Substitutions in a minibinder against a DUF2147 domain-containing protein

The target is a DUF2147 domain-containing protein from Betaproteobacteria. Its site is a set of strands and adjoining loops, where hydrophobic side chains lie among charged ones.

Target sequence: MLCWAALLGPGAACLAADVAAEAAAAAKPAPAEVGLWQTISDKTGKPEGYIRITLVGDELRGVIERGMPGDDPNELCTKCPGERKNQRKIGMTIITGLHRQDDRWGGGEILDPDNGTLYRCRIRAVDSGRKLEVRGYVGISLLGRTQTWRRAE

Starting binder, 73 residues: MFHLSDPEIAEQFEGMSREQLIKTYNDAKKDYKRMIKMYKEDGGSEEYSSASDELYKLIFKYLRKFIKKKKKQ

Here is the predicted structure of the unmutated complex.
């Protein structure tokens, strides 16, 4: 059984370290902004759909994952600009370009699929990650609106 | 999602100082020029939208109105 002892020597510690390093990397928490979010209208207080936010490299992106029960899953964005025009709203990437800025993610854009307007965007997880403040604005000033979305997953 | 109606725009500008309004005007001009330049150079890039163009024009209308209003106050 000398082969077992040799395998458990420095080489075995190296293999164990590799597994532990991968486990630690896999266990490293994603930003709190990552996940599935139920969008809530700030005008009505009612849920309108679900956006999945993911980390791709150092950028957060948001995709419309589904609507509310009873919504048409094949609804098209007829007013969207460019390549998104007349594409299904479900599956569409509407949040792009968000990068870490201190306590939030900013410098991004969000497309309103109802009217085709593109806004500047910043987001921040709040309430221990249970809520997401999403601000759509024009320019780099204070002109905009903030919605607060709720975590769905 | 983030549509601002005429009353909502007016409400936000009413709450701003003249200095804030002038800064907002200058920042919006830079962003509008960037959008237009990208549209012309890229043959109507994805970032350009006629809805966004209309929004900027409306915002400029109100900004000019409130900057003038706050000068008299």
């Amino acid at each position: 059984m000398l082969c077992w002892a040799a395998l458990l020597g420095p080489g075995a510690a190296c293999l164990a370290a590799d597994v532990a390093a991968e486990a630690a990397a896999a266990a490293k928490p994603a930003p709190a902004e990552v996940g599935l979010w139920q969008t809530i209208s700030d005008k009505t207080g009612k849920p309108e759909g679900y956006i999945r936010i993911t980390l791709v490299g150092d950028e957060l992106r948001g995709v419309i994952e589904r609507g509310m029960p009873g919504d048409d899953p094949n609804e098209l964005c007829t007013k969207c600009p460019g390549e998104r025009k007349n594409q299904r709203k479900i599956g569409m990437t509407i949040i792009t370009g968000l990068h870490r800025q201190d306590d939030r993610w900013g410098g991004g854009e969000i497309l309103d699929p109802d009217n085709g307007t593109l806004y500047r965007c910043r987001i921040r997880a709040v309430d221990s990650g249970r809520k997401l403040e999403v601000r759509g604005y024009v320019g780099i000033s204070l002109l905009g609106r903030t919605q607060t979305w709720r975590r769905a997953e | 999602m983030f549509h601002l109606s005429d009353p909502e725009i007016a409400e936000q500008f009413e709450g701003m100082s003249r200095e804030q309004l002038i800064k907002t005007y200058n920042d919006a001009k830079k962003d509008y020029k960037r959008m237009i330049k990208m549209y012309k150079e890229d043959g109507g890039s994805e970032e350009y939208s006629s809805a966004s163009d209309e929004l900027y024009k409306l915002i400029f209308k109100y900004l000019r109105k409130f900057i003038k209003k706050k000068k008299k106050q």

Nothing here is measured experimentally; all structures and binding effects are computational predictions.

At the start, the binder's N-terminal loop lies on the target's strands, with binder F2 against target I110, Y119, V134, G136, R145 and Q147. The binder's three helices gather around the target stretch from V138 to R145, and helix 3 also reaches target L118 and Y119. Each mutant is made from the running best and compared with it.

Computationally, the binder carrying D31L binds comparably to the starting design. In helix 2, the aspartate rests on target G139, whereas the leucine reaches target L118, Y119 and R120. Binder D27 also leaves target I140 for a salt bridge with target R120. The exchanges appear to balance, and D31 stays.

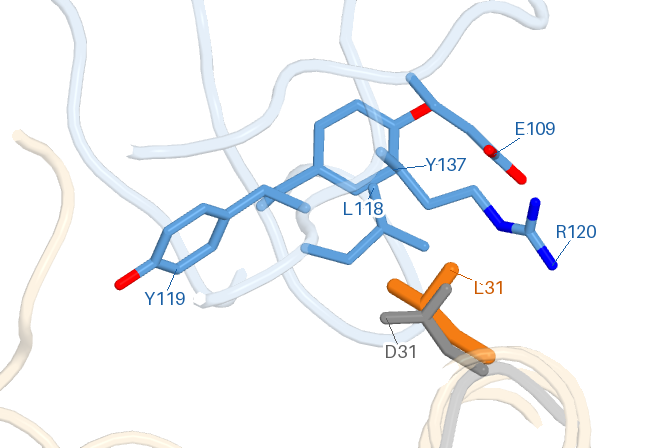
D31L near target L118, Y119 and R120, with the old binder laid onto the new pose, the old side chain gray, the new one orange and target residues blue. Throughout, dashed lines are the polar contacts of just the one model drawn; the text goes by what most predictions agree on, which may be fewer bonds.

With S52P, predicted binding improves greatly. The serine, early in helix 3, hydrogen-bonds to the backbone of target L118; the proline gives that up and sits against target T117. Binder M16, T24 and M38 gain contacts with target L143, I140 and P81, respectively. Proline restricts the backbone and is often tolerated near a helix start, so it may help seat the whole binder. S52P is carried forward.

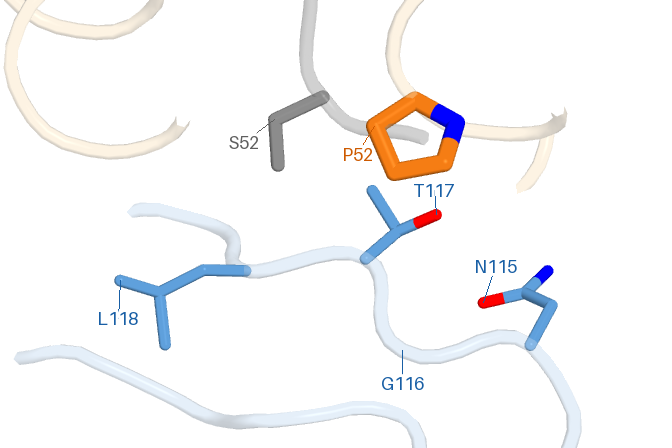
S52P beside target N115, G116, T117 and L118.

Given T24S, the mutant is expected to fall far short of the running best in binding the target. The helix 2 threonine touches target I140 and L143, but serine, a methyl group smaller, reaches only I140. Farther away, binder S49 loses its contacts with target K79 and N115. The methyl probably helps fill the space against this hydrophobic target loop, and T24 is kept.

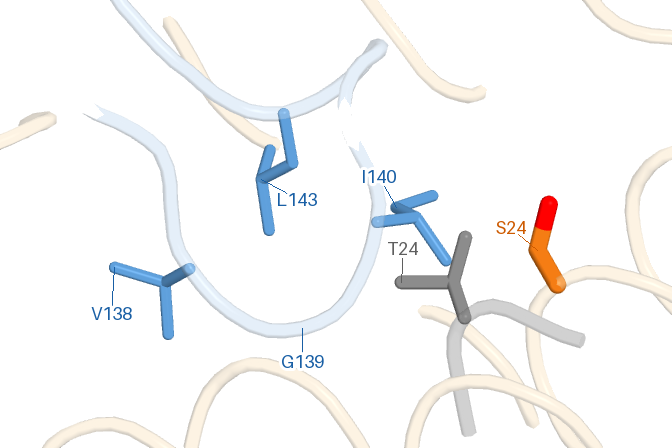
T24S near target V138, G139, I140 and L143.

When M38L is applied, binding should stay about the same. Methionine in helix 2 spans target P81 and L118, while the shorter leucine keeps only P81. Binder M35 takes up contact with target L118, which may cover the loss. The substitution is not adopted.

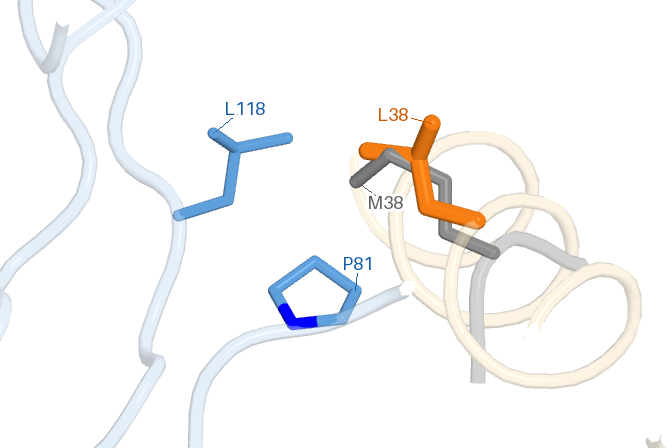
M38L with target P81 and L118.

A28T sharply weakens predicted binding. The helix 2 alanine only grazes target V138 and G139. Threonine presses on G139, while binder Q12 and M16 come away from target L143 and Q12 loses its hydrogen bond to the target G144 backbone. A branched side chain may be too bulky here, levering the binder off the loop. A28 stays.

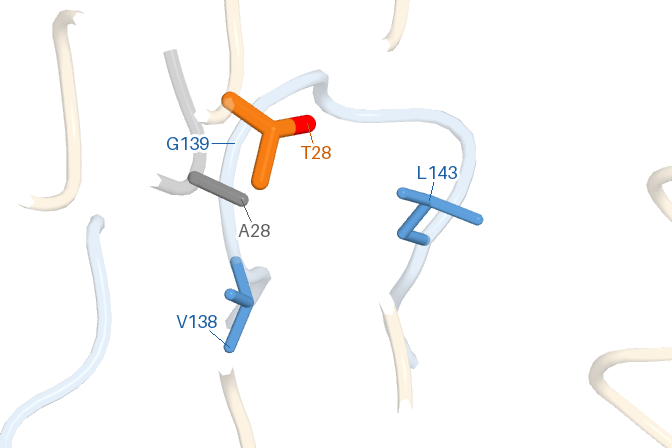
A28T facing target V138, G139 and L143.

For the Y39D mutant, we'd expect binding to be weaker than the running best's. The helix 2 tyrosine lies against target P81 and hydrogen-bonds to the backbone of target G116. Aspartate trades both for a salt bridge with target K85, which apparently does not repay the lost ring packing and hydrogen bond. The mutant is set aside.

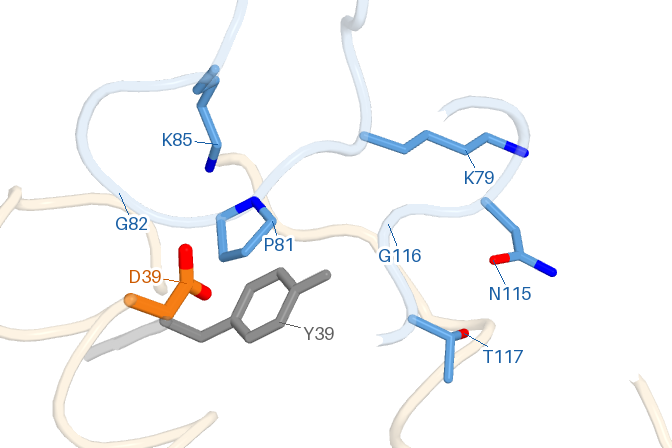
Y39D among target P81, K85 and G116.

Computationally, the binder carrying Q12L and A51P binds much less favorably than the running best. In helix 1, glutamine touches target L143 and hydrogen-bonds to the target G144 backbone; leucine touches target L142 and L143 but cannot make that bond. In helix 3, alanine meets target N115, whereas proline finds no lasting partner. The pose shifts as well. Either the missing bond or two consecutive prolines could be responsible, and neither substitution is kept.

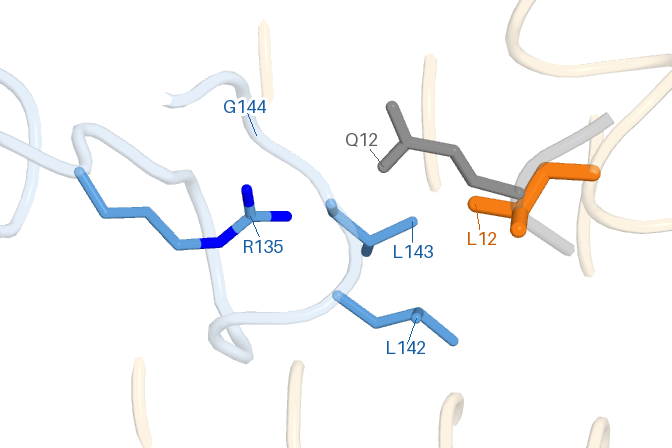
Q12L near target L142, L143 and G144.

With E47Q and I59Y, modelled binding weakens greatly. Binder loop residue E47 has a backbone hydrogen bond to target K85 that is absent with glutamine. In helix 3, tyrosine meets target V138 and L143 just as isoleucine does, but binder M1, L4 and Q12 lose packing on target I110, R145 and L143, respectively. The larger ring may crowd the interface, although the two effects cannot be separated. Both substitutions are dropped.

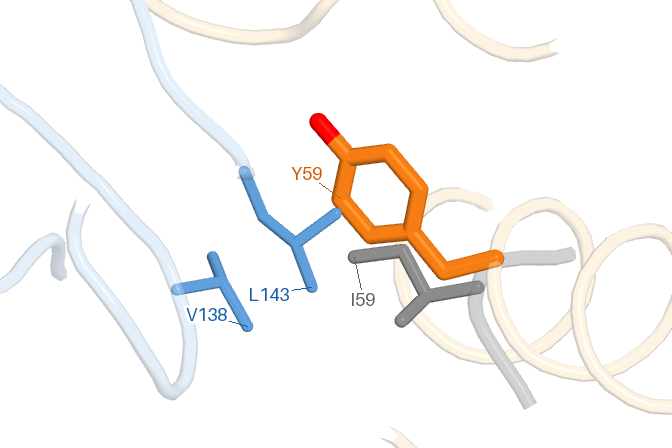
I59Y against target V138 and L143.

Given Y39H, the mutant is expected to surpass the running best in binding the target. Histidine preserves the tyrosine's contact with target P81 and its hydrogen bond to the target G116 backbone, and also nestles against G116. Binder M35 gains target L118. Taken with Y39D, this suggests that the position suits a ring able to donate a hydrogen bond, with the smaller ring fitting more closely. Y39H joins S52P in the running best.

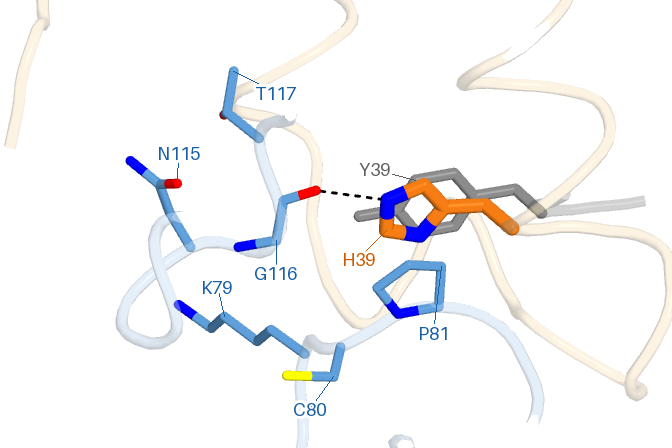
Y39H beside target P81, N115, G116 and T117.

When D31L is applied to this new background, binding should weaken. The aspartate now forms a salt bridge with target R120 and a hydrogen bond to the target G139 backbone. Leucine again lies on target L118, Y119 and R120 but can supply neither polar interaction. The earlier tie probably reflects an aspartate that had less to lose, so the cost of a substitution depends on its surroundings. D31 remains.

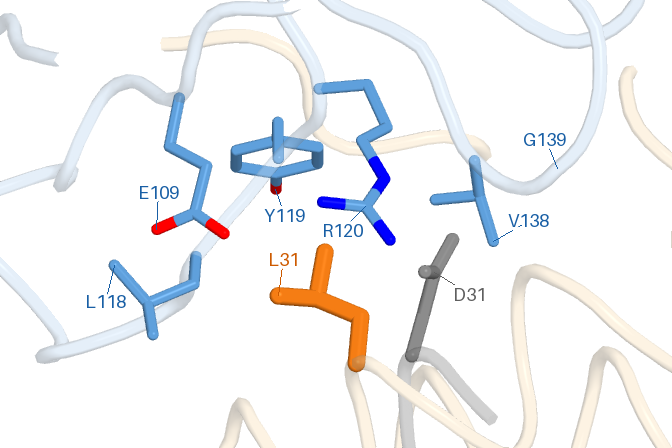
D31L near target L118, Y119, R120 and G139.

Together, F2I and D27S greatly weaken predicted binding. Isoleucine in the N-terminal loop retains target G136 and R145 and makes a backbone hydrogen bond to target Y119, but lacks the phenylalanine's packing on target I110, Y119, V134 and Q147. In helix 2, serine keeps the aspartate's contact with target G139 and adds a hydrogen bond to its backbone. The missing ring is the likelier cause, though it is not tested alone. Neither substitution goes forward.

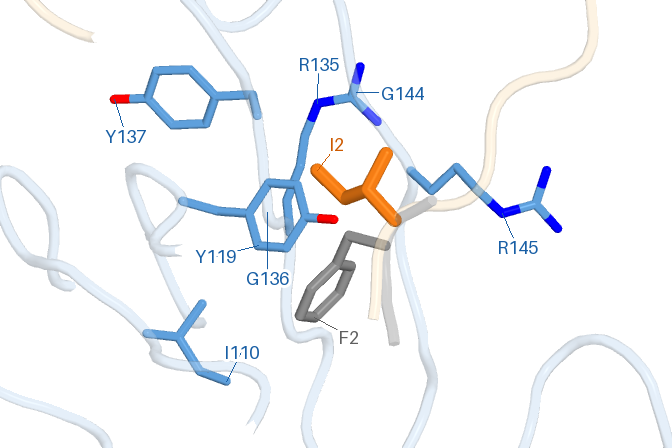
F2I among target I110, Y119, G136 and R145.

For the mutant with F2H and Y56L, we'd expect binding to be far weaker than the running best's. The binder cannot be placed reliably on the target, so there are no new contacts to read. Histidine puts a smaller, polar ring where phenylalanine fits among the target's strands, and leucine removes the helix 3 ring that covers target V138. Either could contribute, and both are discarded.

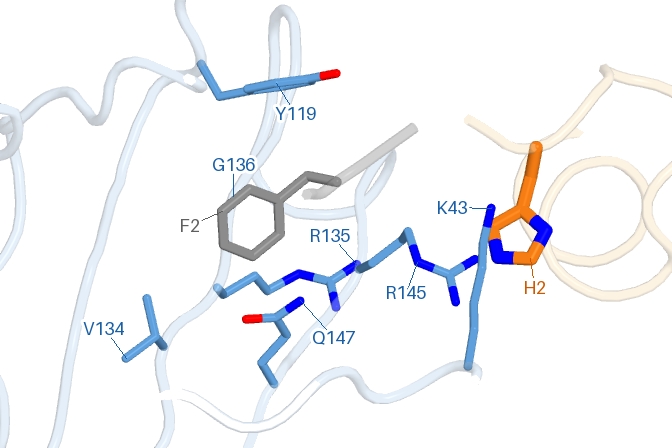
F2H near target Y119, V134, G136 and R145, with the mutant laid onto the earlier design's pose.

Computationally, the binder carrying L55I binds less favorably than the running best. Leucine in helix 3 leans on target Y119, whereas isoleucine only brushes target T117. Binder A51 and P52 also lose target N115 and T117. The two side chains are the same size, so branching next to the backbone probably spoils the fit. L55 stays.

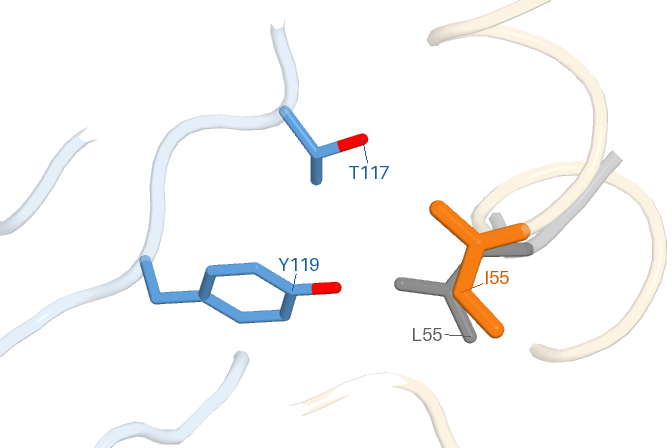
L55I with target T117 and Y119.

With A51E, predicted binding holds about steady. Glutamate keeps the alanine's contact with target N115 and adds a salt bridge to target K79, while binder T24 slips off target I140. Such an ion pair may gain little once the cost of displacing water from both charges is paid. A51 is retained.

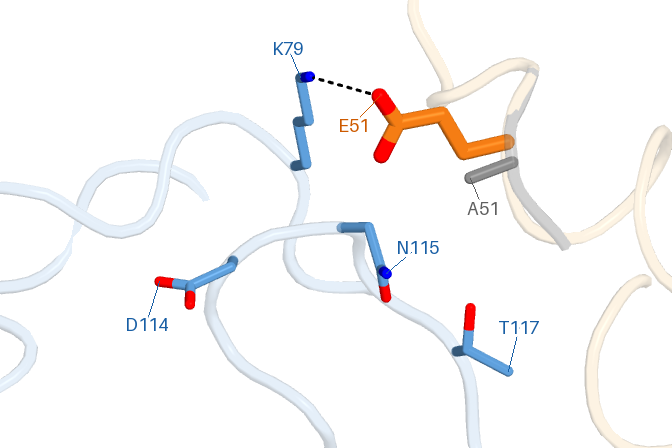
A51E near target K79, D114 and N115.

Given M38L, now alongside H39, the mutant is expected to roughly equal the running best in binding the target. Methionine rests on target P81 and L118 and shares a backbone-to-backbone hydrogen bond with target G82; leucine only skims these residues. The thinner contacts do not explain the tie, unless this part of the interface contributes little. M38 stays.

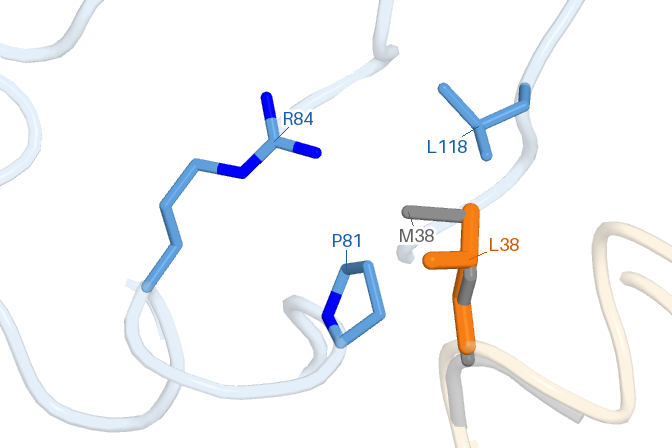
M38L near target P81, R84 and L118.

When Y56F is applied, binding should remain essentially unchanged. Both rings cover target V138, so the tyrosine hydroxyl seems dispensable. Binder D42 loses contact with target G82 at no evident cost. The running best keeps Y56.

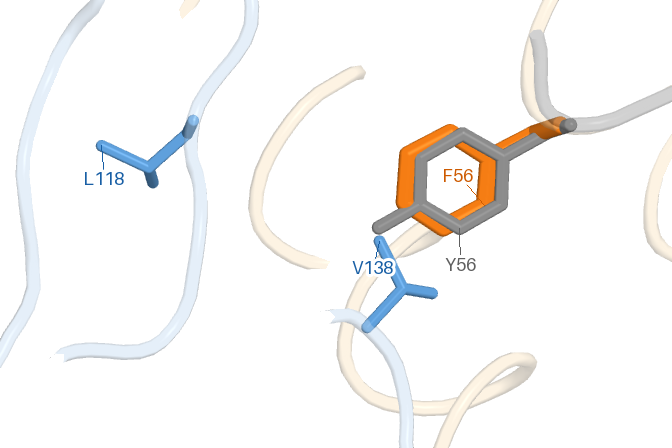
Y56F beside target L118 and V138.

M1E weakens predicted binding. The N-terminal methionine lies on target I110 and D112, and its backbone hydrogen-bonds to target D112 and Q147. Glutamate retains only the bond to Q147 and forms a salt bridge with target K43. As with Y39D, a new charge pair seems a poor exchange for packing and a hydrogen bond. M1 is kept.

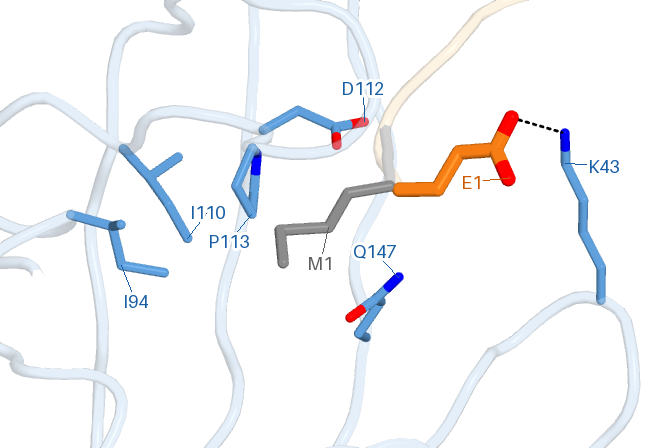
M1E among target K43, I110, D112 and Q147.

For the mutant with M16F and D27L, we'd expect binding to be stronger than the running best's. In the loop after helix 1, phenylalanine meets the same target I140, L142 and L143 as methionine. Leucine in helix 2, like the aspartate, sits on target G139. Binder Q20 replaces T24 against target I140, and binder D31 loses its hydrogen bond to target G139. A broader nonpolar surface and the removal of a charge could each suit this hydrophobic loop, but neither is isolated. Both are carried forward.

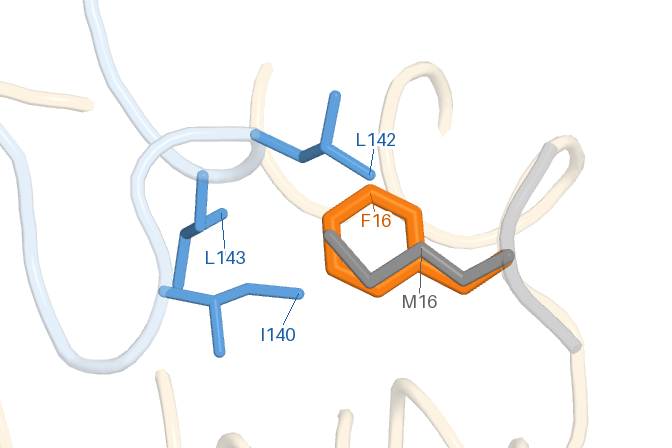
M16F against target I140, L142 and L143.

Computationally, the binder carrying D31L and R34K binds far less favorably than the running best. Beforehand, these helix 2 residues form salt bridges, binder D31 with target R120 and binder R34 with target E109, although R34 also sits near the like charge of R120. The mutant settles into no dependable pose. Leucine cannot make the first bridge and lysine may not preserve the second, but their shares of the loss are unknown. Neither is adopted.

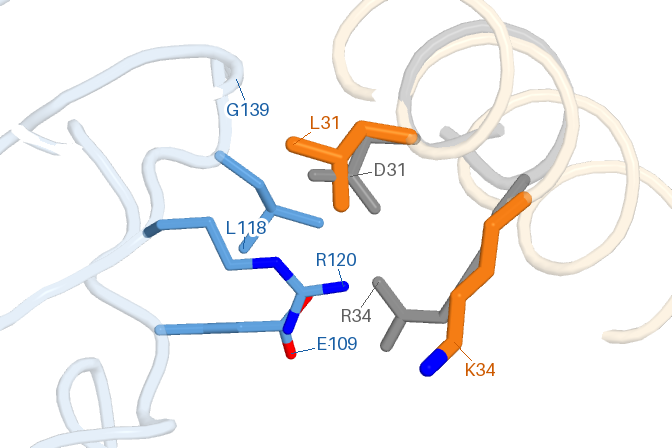
D31L and R34K near target E109, L118, R120 and G139, with the mutant laid onto the earlier design's pose.

The overall best design carries M16F, D27L, Y39H and S52P. It is predicted to bind far better than the starting design, and its interface is modelled with confidence.

Final binder: MFHLSDPEIAEQFEGFSREQLIKTYNLAKKDYKRMIKMHKEDGGSEEYSSAPDELYKLIFKYLRKFIKKKKKQ

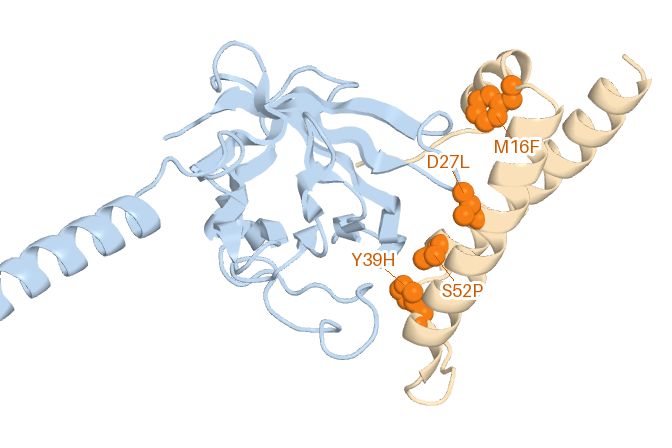
The whole final complex, with the target pale blue, the binder pale orange and the side chains that differ from the start as orange spheres.

On the target's strands, the predictions favor close nonpolar packing: methionine at binder position 1 against target I110, leucine at 55 against target Y119 and, judging from double mutants only, phenylalanine at 2. They also favor keeping binder D31 and R34 opposite target R120 and E109.

Along the target loop from V138 to L143, they favor phenylalanine at binder position 16 together with leucine at 27, threonine over serine at 24, and a small alanine at 28. Tyrosine or phenylalanine serves at 56, and double mutants suggest leaving binder Q12 and I59 alone. Near target P81, G116 and T117, they favor a compact hydrogen-bonding ring, histidine, at binder position 39 and proline at 52, while 38 tolerates leucine and 51 tolerates glutamate.

The predictions disfavor trading packed side chains for salt bridges at binder positions 1 and 39, branching next to the backbone at 28 and 55, and removing the charge at 31 once it pairs with target R120.